Side-chain replacements in a nanobody directed at the UPF0102 protein E2O74_06780

The target is the UPF0102 protein E2O74_06780 from a Chloroflexota bacterium, or possibly one domain of it: MTSHLTPRELGTHGERLAEEHLVGLGYRILDRNWRWQKGELDLVAEQGDEVVFVEVKTRRSQTYGPPEESITRAKRDKLIQTAYAYLGSANRQDVHWRIDVVAIDMERDGTVIRLEHIVSAVEGD

The starting binder is a nanobody (VHH) of 114 residues: QVQLVESGGGLVQVGGSLRLSCVVSGSVPNLLVMGWYRQAPGKRREMVADIYILGWTRYAGSVKGRFTISRDNAKKTSYLQMNNVKPEDTGVYYCRLVDDTAYWGQGTQVTVSS

Modelled complex:
């Protein structure tokens, strides 16, 4: 039996699972945990000609939990700002892009219950 | 409809080996996590092993070093190789698949005889 994971370990496990999900669907991973002075991007991927920024949310599973949290306005604005910074640094300002959310429900031991992929969860372009 | 069909269960002597297979049929967009659980009489169902789509694995402490999970994505199949089996490995073994939700097989009996 796998021991209980710390919150940091659950987050890392969730990011790995999100990456595996995207690769399994044919996405190409461009970057992981990309940082600049004002923010961070969990995953950056490519689907066809579109750059996809993926915010990964890991939650402990409950029988009935609170309503699924939307990304707050502040978090949304930060993600968009960071996405533009990424595209600028990569000299790809003219590409189509979007922001997705991957929400993963897990038990404390890392057992995966479900994965929800919300495409275009945040409007970019 | 998604269906998970286990095979390979049966009677095995203590110290012996057995290989379980689970084939996924039906429309599943992604075979994200495949796994095996087991349930002994009078006990709760417990995780035995998980394998992720790119090959990462997890094992219960009680089976680590003795059991090996693997998968063949092209055949939509997972395998559980059980070596050096013990009486406490007796139980019903269930295949599990996780994508948008968890799917379960009907189970296959493994009985370890002394």
């Amino acid at each position: 039996m796998t021991s209980h994971l710390t919150p940091r370990e659950l987050g890392t496990h969730g990011e790995r699972l999100a990456e595996e999900h995207l690769v399994g669907l044919g996405y190409r991973i461009l970057d992981r945990n990309w940082r600049w002075q004002k923010g961070e991007l969990d995953l950056v991927a490519e689907q066809g000609d579109e750059v996809v920024f993926v915010e990964v949310k890991t939650r402990r599973s409950q029988t009935y939990g609170p309503p699924e949290e939307s990304i707050t306005r502040a978090k949304r604005d930060k993600l968009i700002q960071t996405a533009y910074a990424y595209l600028g640094s990569a000299n790809r300002q003219d590409v189509h892009w979007r922001i997705d959310v991957v929400a993963i429900d897990m038990e404390r031991d890392g057992t995966v219950i479900r994965l929800e992929h919300i495409v275009s969860a945040v409007e970019g372009d | 409809q998604v269906q998970l069909v286990e095979s390979g269960g049966g009677l095995v002597q203590v110290g012996g080996s057995l290989r379980l297979s689970c084939v996924v049929s039906g429309s599943v967009p992604n075979l994200l996590v495949m796994g095996w659980y087991r349930q002994a009489p009078g006990k709760r169902r417990e995780m035995v092993a998980d394998i992720y789509i790119l090959g990462w694995t997890r094992y219960a402490g009680s089976v680590k070093g003795r059991f090996t999970i693997s998968r063949d994505n092209a055949k939509k199949t997972s395998y559980l190789q059980m070596n050096n089996v013990k009486p406490e490995d007796t139980g019903v073994y269930y295949c599990r698949l996780v994508d948008d939700t968890a799917y379960w097989g009907q189970g296959t009996q493994v009985t370890v005889s002394s």

Numbering is sequential along each chain and follows no antibody scheme. All structures and binding outcomes described here come from computation, not measurement.

The site on the target has a helical part, including His13, Arg16, Leu17, Glu20, His21 and Val23 to Leu25, and an extended part, where the loop from Asp109 to Val112 leads into the strand from Ile113 to Leu115. In the starting model, the binder's CDR1 and CDR2 loops cover the helical part, while its Arg58 and CDR3 meet the extended part. Each mutant is made from and compared with the working design, the best so far, which is initially the starting nanobody.

1. A102I, in CDR3, is computed to be strongly unfavorable. The binder's Ala102 only grazes target Ile113, and with isoleucine in its place the complex cannot be modelled with confidence. A bulky, β-branched side chain may fit poorly here, although so slight a contact does little to explain the loss.

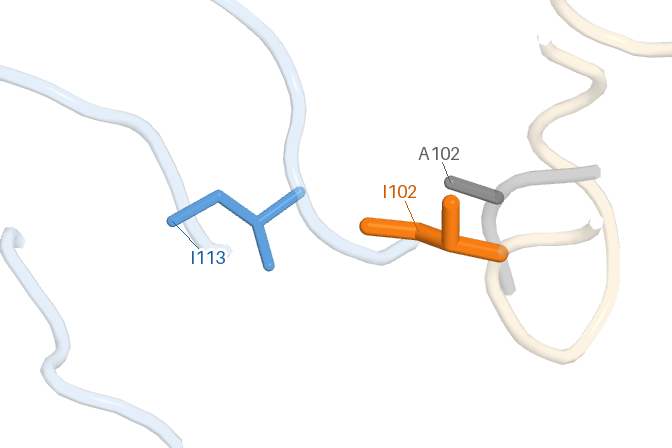
A102I beside target Ile113, with the old side chain in gray, the new one in orange and the target residue in blue. Throughout, dashed lines are the polar contacts of just the one model drawn; the text follows the consensus of the predictions, so the two can differ.

2. With R58Y, in CDR2, predicted affinity decreases sharply. The binder's Arg58 donates hydrogen bonds to the target loop, at Thr111 and the backbone of Asp109. The mutant has no reliable pose, plausibly because a rigid phenol ring cannot reproduce the reach and bonding geometry of arginine.

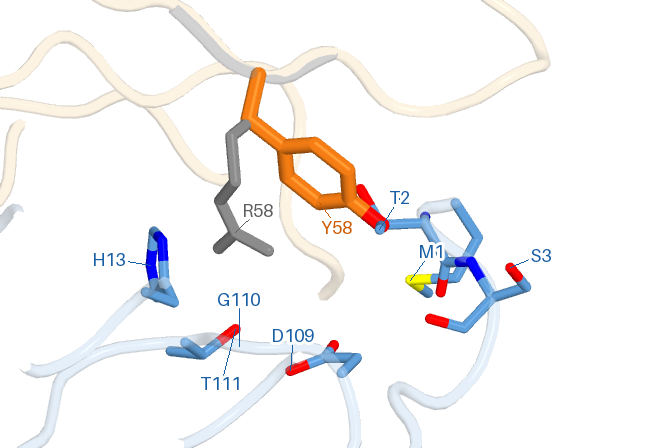
R58Y superimposed on the working design's pose, near target Asp109, Gly110 and Thr111.

3. The CDR1 replacements P29S and L31P are together computed to be highly unfavorable. The binder's Pro29 just brushes target Leu25, and its Leu31 makes no lasting contact, so direct interactions do not explain why the mutant's placement becomes uncertain. Removing one proline and introducing another may reshape the loop that presents binder Asn30 and Leu32.

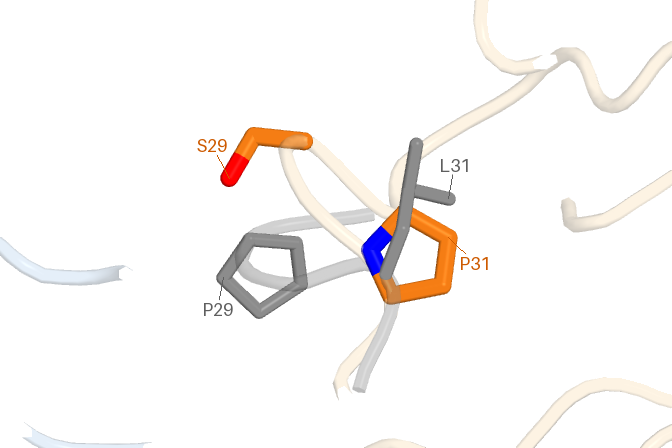
P29S and L31P, with no target residue near enough to be drawn.

4. Predicted affinity decreases greatly with L32Y, in CDR1. The binder's Leu32 rests against target Leu17, His21 and Leu115, a largely nonpolar patch joining helix and strand. No dependable complex emerges with tyrosine, whose larger ring and polar hydroxyl probably match this patch poorly.

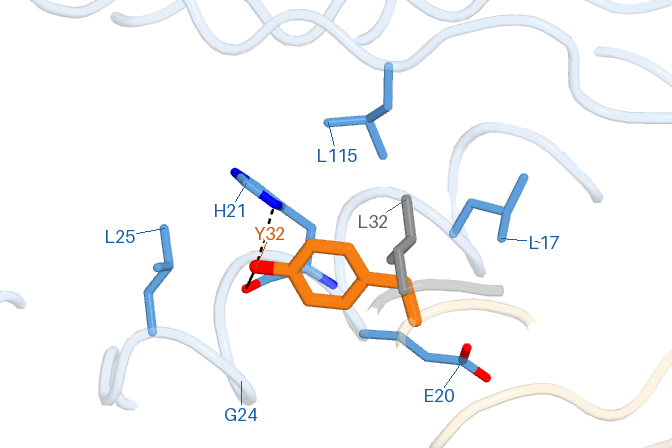
L32Y among target Leu17, Glu20, His21 and Leu115.

5. R58H is computed to be very unfavorable. The mutant cannot be placed securely, whereas the original arginine is hydrogen-bonded to target Thr111 and the Asp109 backbone. Histidine can also donate hydrogen bonds, but it is shorter and mostly uncharged, which suggests that polarity alone is insufficient here.

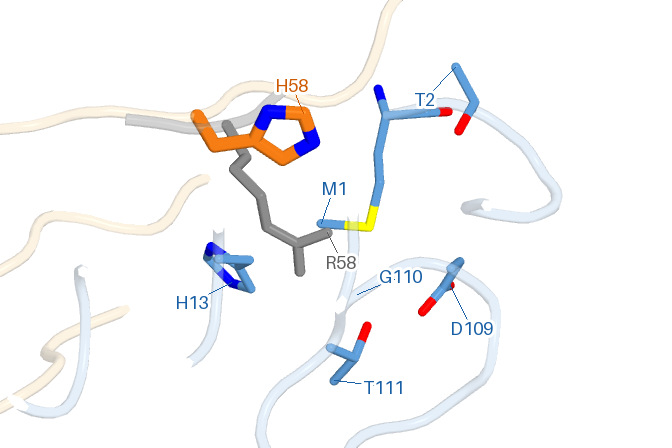
R58H with target His13, Asp109, Gly110 and Thr111.

6. The CDR1 replacement N30F brings a large decrease in predicted affinity. The binder's Asn30 hydrogen-bonds to the side chain and backbone of target His21 and lies against target Leu25. Phenylalanine has no polar group to offer and needs more room, either of which could account for the lack of a well-defined pose.

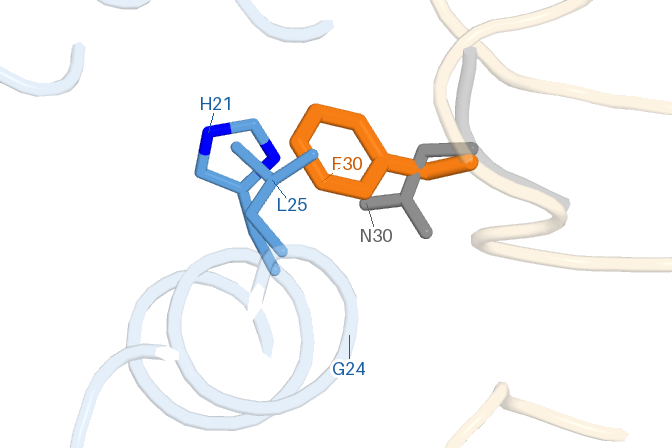
N30F overlaid on the working design's pose, beside target His21, Gly24 and Leu25.

7. L32A is computed to be unfavorable. A methyl group presumably cannot span target Leu17, His21 and Leu115 as leucine does, and the model settles on no clear arrangement. The penalty is smaller than with tyrosine, but both shrinking and enlarging this side chain carry a cost.

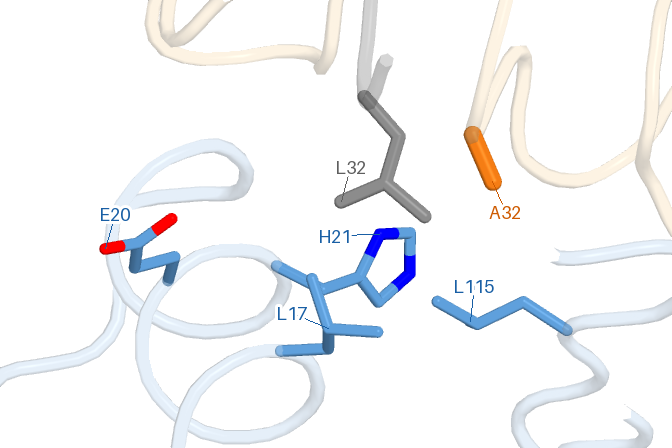
L32A facing target Leu17, Glu20, His21 and Leu115.

8. For V98D, in CDR3, predicted affinity decreases steeply. The binder's Val98 makes a hydrophobic contact with target Val112, while the mutant yields no trustworthy complex. A likely reason is the cost of stripping water from a carboxylate to set it against a nonpolar side chain.

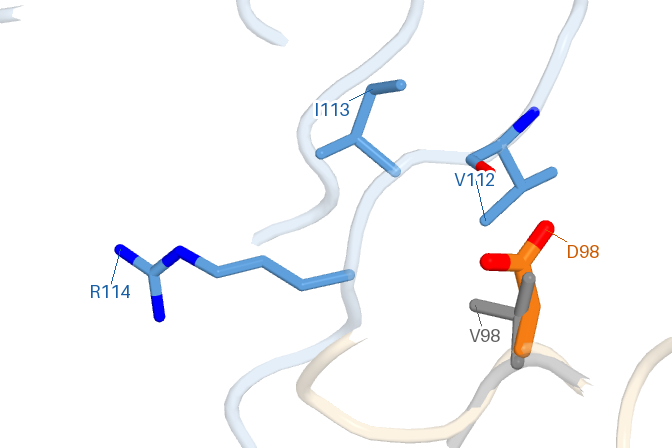
V98D superimposed on the working design's pose, near target Val112, Ile113 and Arg114.

9. Combining R58Y with the CDR3 replacement D100M is computed to be strongly unfavorable. The arginine that bonds to the target loop is again removed, along with binder Asp100, which only skims target Arg114 and Leu115. The resulting pose is uncertain. Since R58Y alone causes a large loss, little follows about methionine except that it provides no rescue.

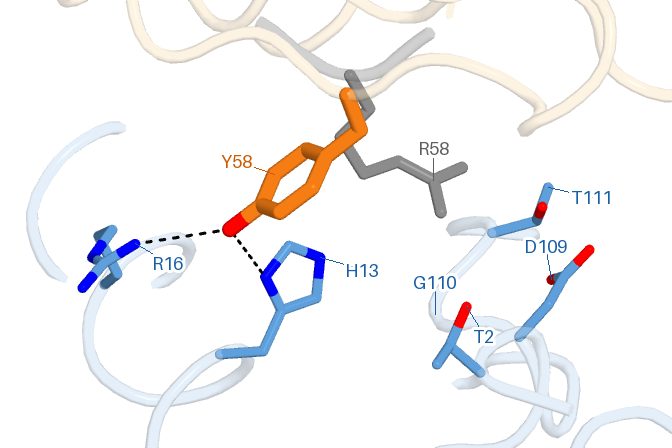
R58Y with target His13, Arg16, Asp109, Gly110 and Thr111.

10. Predicted affinity decreases with N30G. Glycine lacks the amide that bonds to target His21 and may also loosen CDR1, and the mutant has no convincing placement. Because a tiny residue and a bulky one both fall short, the hydrogen bonding of asparagine seems to matter beyond its size.

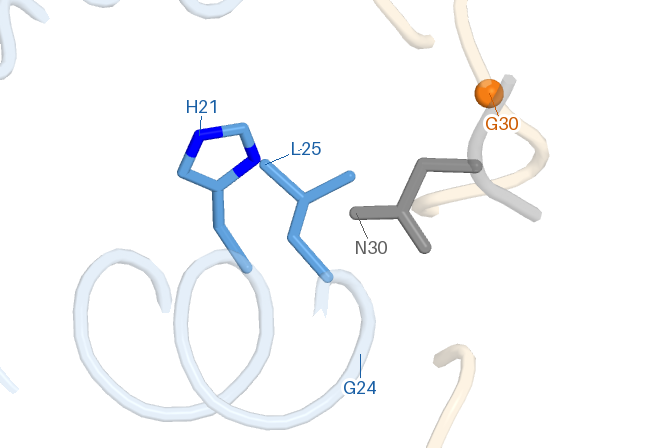
N30G beside target His21, Gly24 and Leu25.

11. The CDR2 pair L54G and W56E is computed to be unfavorable. The binder's Leu54 contacts target Glu20 and Val23 and bonds to Glu20 through its backbone, while binder Trp56 leans on target His13 and Arg16. The mutant is not reliably positioned. Lost packing or repulsion between the new glutamate and target Glu20 could be responsible, but the replacements cannot be judged separately.

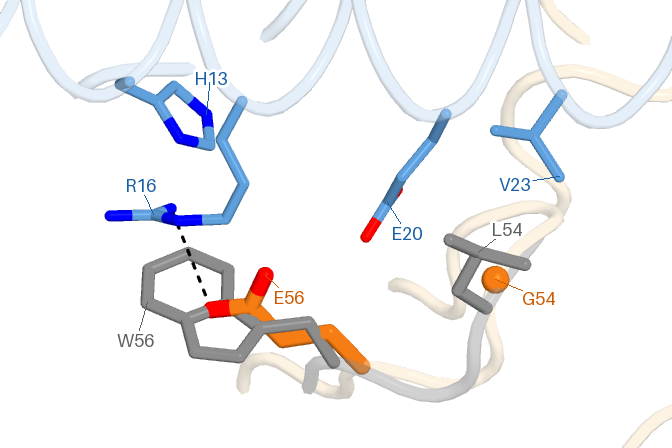
L54G and W56E opposite target His13, Arg16, Glu20 and Val23.

12. With I53L in CDR2 and D100T in CDR3, predicted affinity increases. The binder's Leu53 keeps the backbone hydrogen bond to target Glu20 but gives up isoleucine's packing against Glu20 and Gly24. Its Thr100, unlike the peripheral aspartate, forms a main-chain hydrogen bond with the backbone of target Leu115, as neighboring strands do. Elsewhere, binder Asn30 gains contact with target Gly24 but loses its bond to the His21 side chain, binder Leu32 trades target Leu115 for Glu20, and binder Leu54 leaves target Val23. Threonine's preference for extended backbones may help, though neither replacement is tested alone. This mutant becomes the working design.

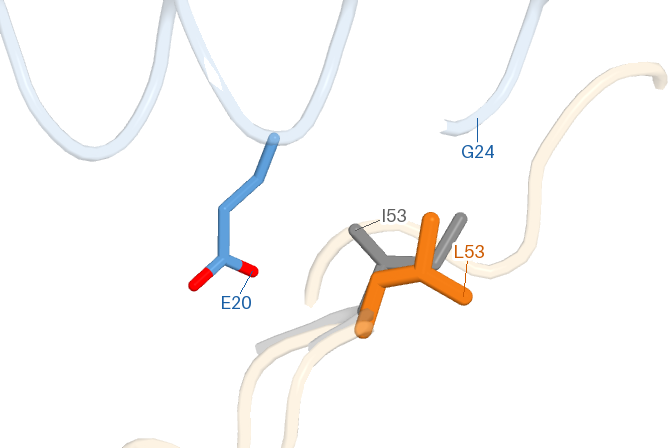
I53L next to target Glu20 and Gly24.

13. Y52N and R58N, both in CDR2, produce a large decrease in predicted affinity. The binder's Tyr52 lies across target His13, Leu17 and Glu20 and hydrogen-bonds to His13. Its Arg58 now contacts target Met1 and Gly110 while still bonding to the Asp109 backbone. The mutant gives no credible pose. Asparagine may be too short for either role, although each replacement's share is unknown.

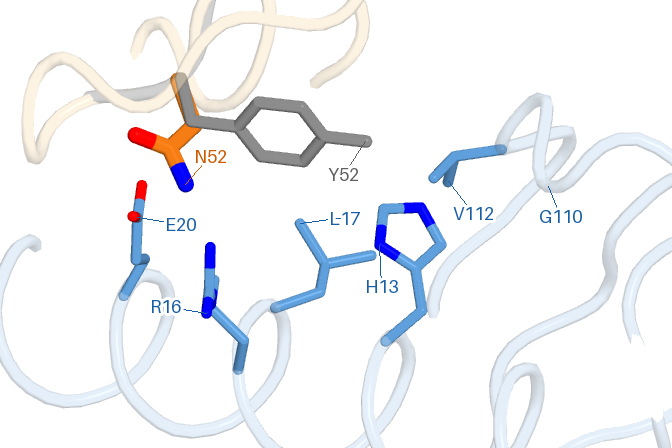
Y52N overlaid on the working design's pose, near target His13, Arg16, Leu17 and Glu20.

14. P29I, in CDR1, is computed to be favorable. Isoleucine, like proline, makes only glancing contact with target Leu25, so direct packing does not explain the gain. The adjacent binder Asn30, however, recovers its hydrogen bond to the side chain of target His21, perhaps because the loop can adjust without the proline ring. The replacement joins I53L and D100T in the working design.

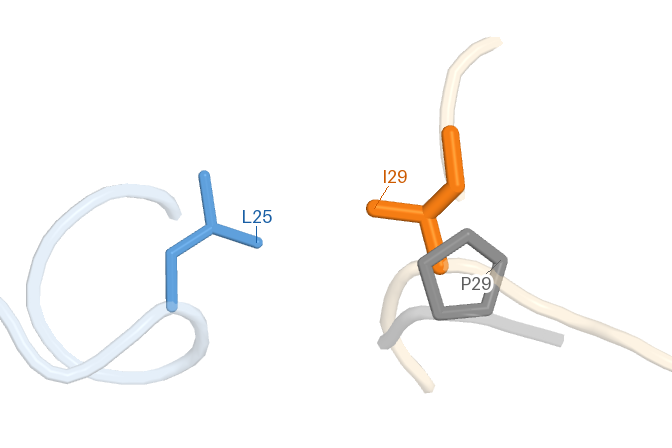
P29I beside target Leu25.

15. Predicted affinity increases with W56R, in CDR2. Arginine keeps the contact that tryptophan makes with target Arg16 and adds a salt bridge to target Glu20, an attraction that appears to outweigh the nearness of Arg16's positive charge. Meanwhile, binder Tyr52 loses its hydrogen bond to target His13, and binder Leu53 exchanges its backbone bond to target Glu20 for packing against that residue. W56R is carried into the working design.

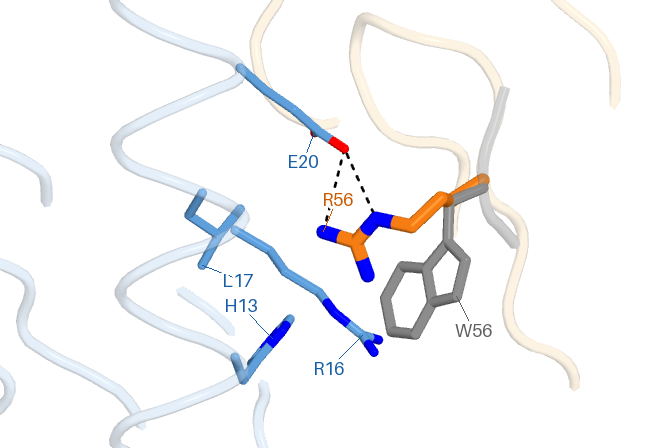
W56R with target His13, Arg16, Leu17 and Glu20.

16. L53N in CDR2 with T101E in CDR3 is computed to be unfavorable. The binder's Asn53 retains leucine's contact with target Glu20 and adds a hydrogen bond to its backbone, while binder position 101 scarcely reaches target Ile113 before or after. Binder Tyr52 gains packing against target Glu20, and binder Arg56 bonds to target His13. However, binder Leu32 parts from target Leu115, and binder Val33 and Val98 from target Val112. The new contacts apparently do not repay this lost hydrophobic packing, and neither replacement is kept.

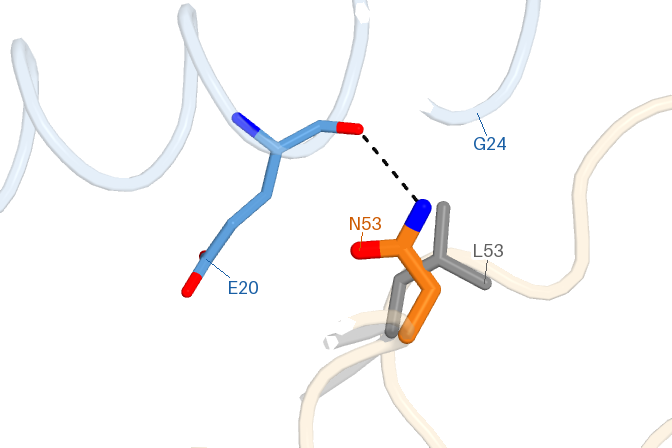
L53N next to target Glu20 and Gly24.

17. With L32V, predicted affinity decreases sharply. Leucine here sits against target Leu17, Glu20, His21 and Leu115, whereas valine only grazes His21 and Leu115. Binder Asn30 also shifts from target Gly24 to Leu25, and binder Leu53 loses contact with target Glu20. Taken with the tyrosine and alanine mutants, this suggests that the patch requires leucine's length and shape as well as its hydrophobicity.

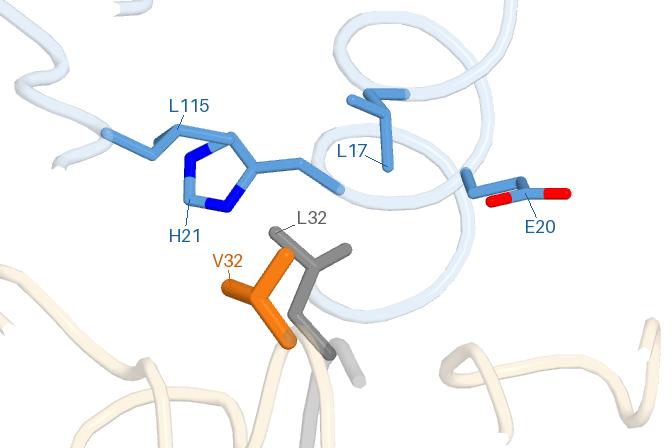
L32V among target Leu17, Glu20, His21 and Leu115.

The best design overall is mutant 15, which carries P29I, I53L, W56R and D100T. Its predicted affinity is far higher than that of the starting nanobody, and its interface is modelled with moderate confidence.

Its sequence is: QVQLVESGGGLVQVGGSLRLSCVVSGSVINLLVMGWYRQAPGKRREMVADIYLLGRTRYAGSVKGRFTISRDNAKKTSYLQMNNVKPEDTGVYYCRLVDTTAYWGQGTQVTVSS

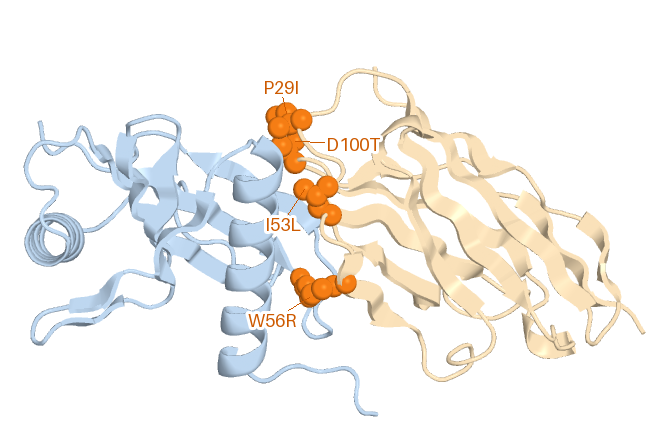
The whole final complex, with the target in pale blue, the binder in pale orange and the side chains changed by P29I, I53L, W56R and D100T as orange spheres.

The predictions favor a binder that holds the helical and extended parts of the site together. In CDR1, they favor leucine at position 32 to bridge target Leu17, His21 and Leu115, the amide of Asn30 to bond with target His21, and isoleucine over proline at 29. In CDR2, they favor long, positively charged side chains at 56, to pair with target Glu20, and at 58, to reach target Thr111 and the Asp109 backbone. The binder's Tyr52, Leu53 and Leu54 supply aromatic and aliphatic packing along the helical part, although none is tested alone. On the extended part, binder Val33 and Val98 cover target Val112, binder Arg96 bonds to that residue's backbone, and binder Thr100 pairs its main chain with that of target Leu115.

The same predictions argue against resizing binder Leu32, putting a ring in place of Arg58, removing the Asn30 amide or placing an acid at 98. Less directly, they caution against moving proline from 29 to 31, trimming the large CDR2 side chains to small ones, and gaining hydrogen bonds at the expense of hydrophobic contact with target Val112 and Leu115.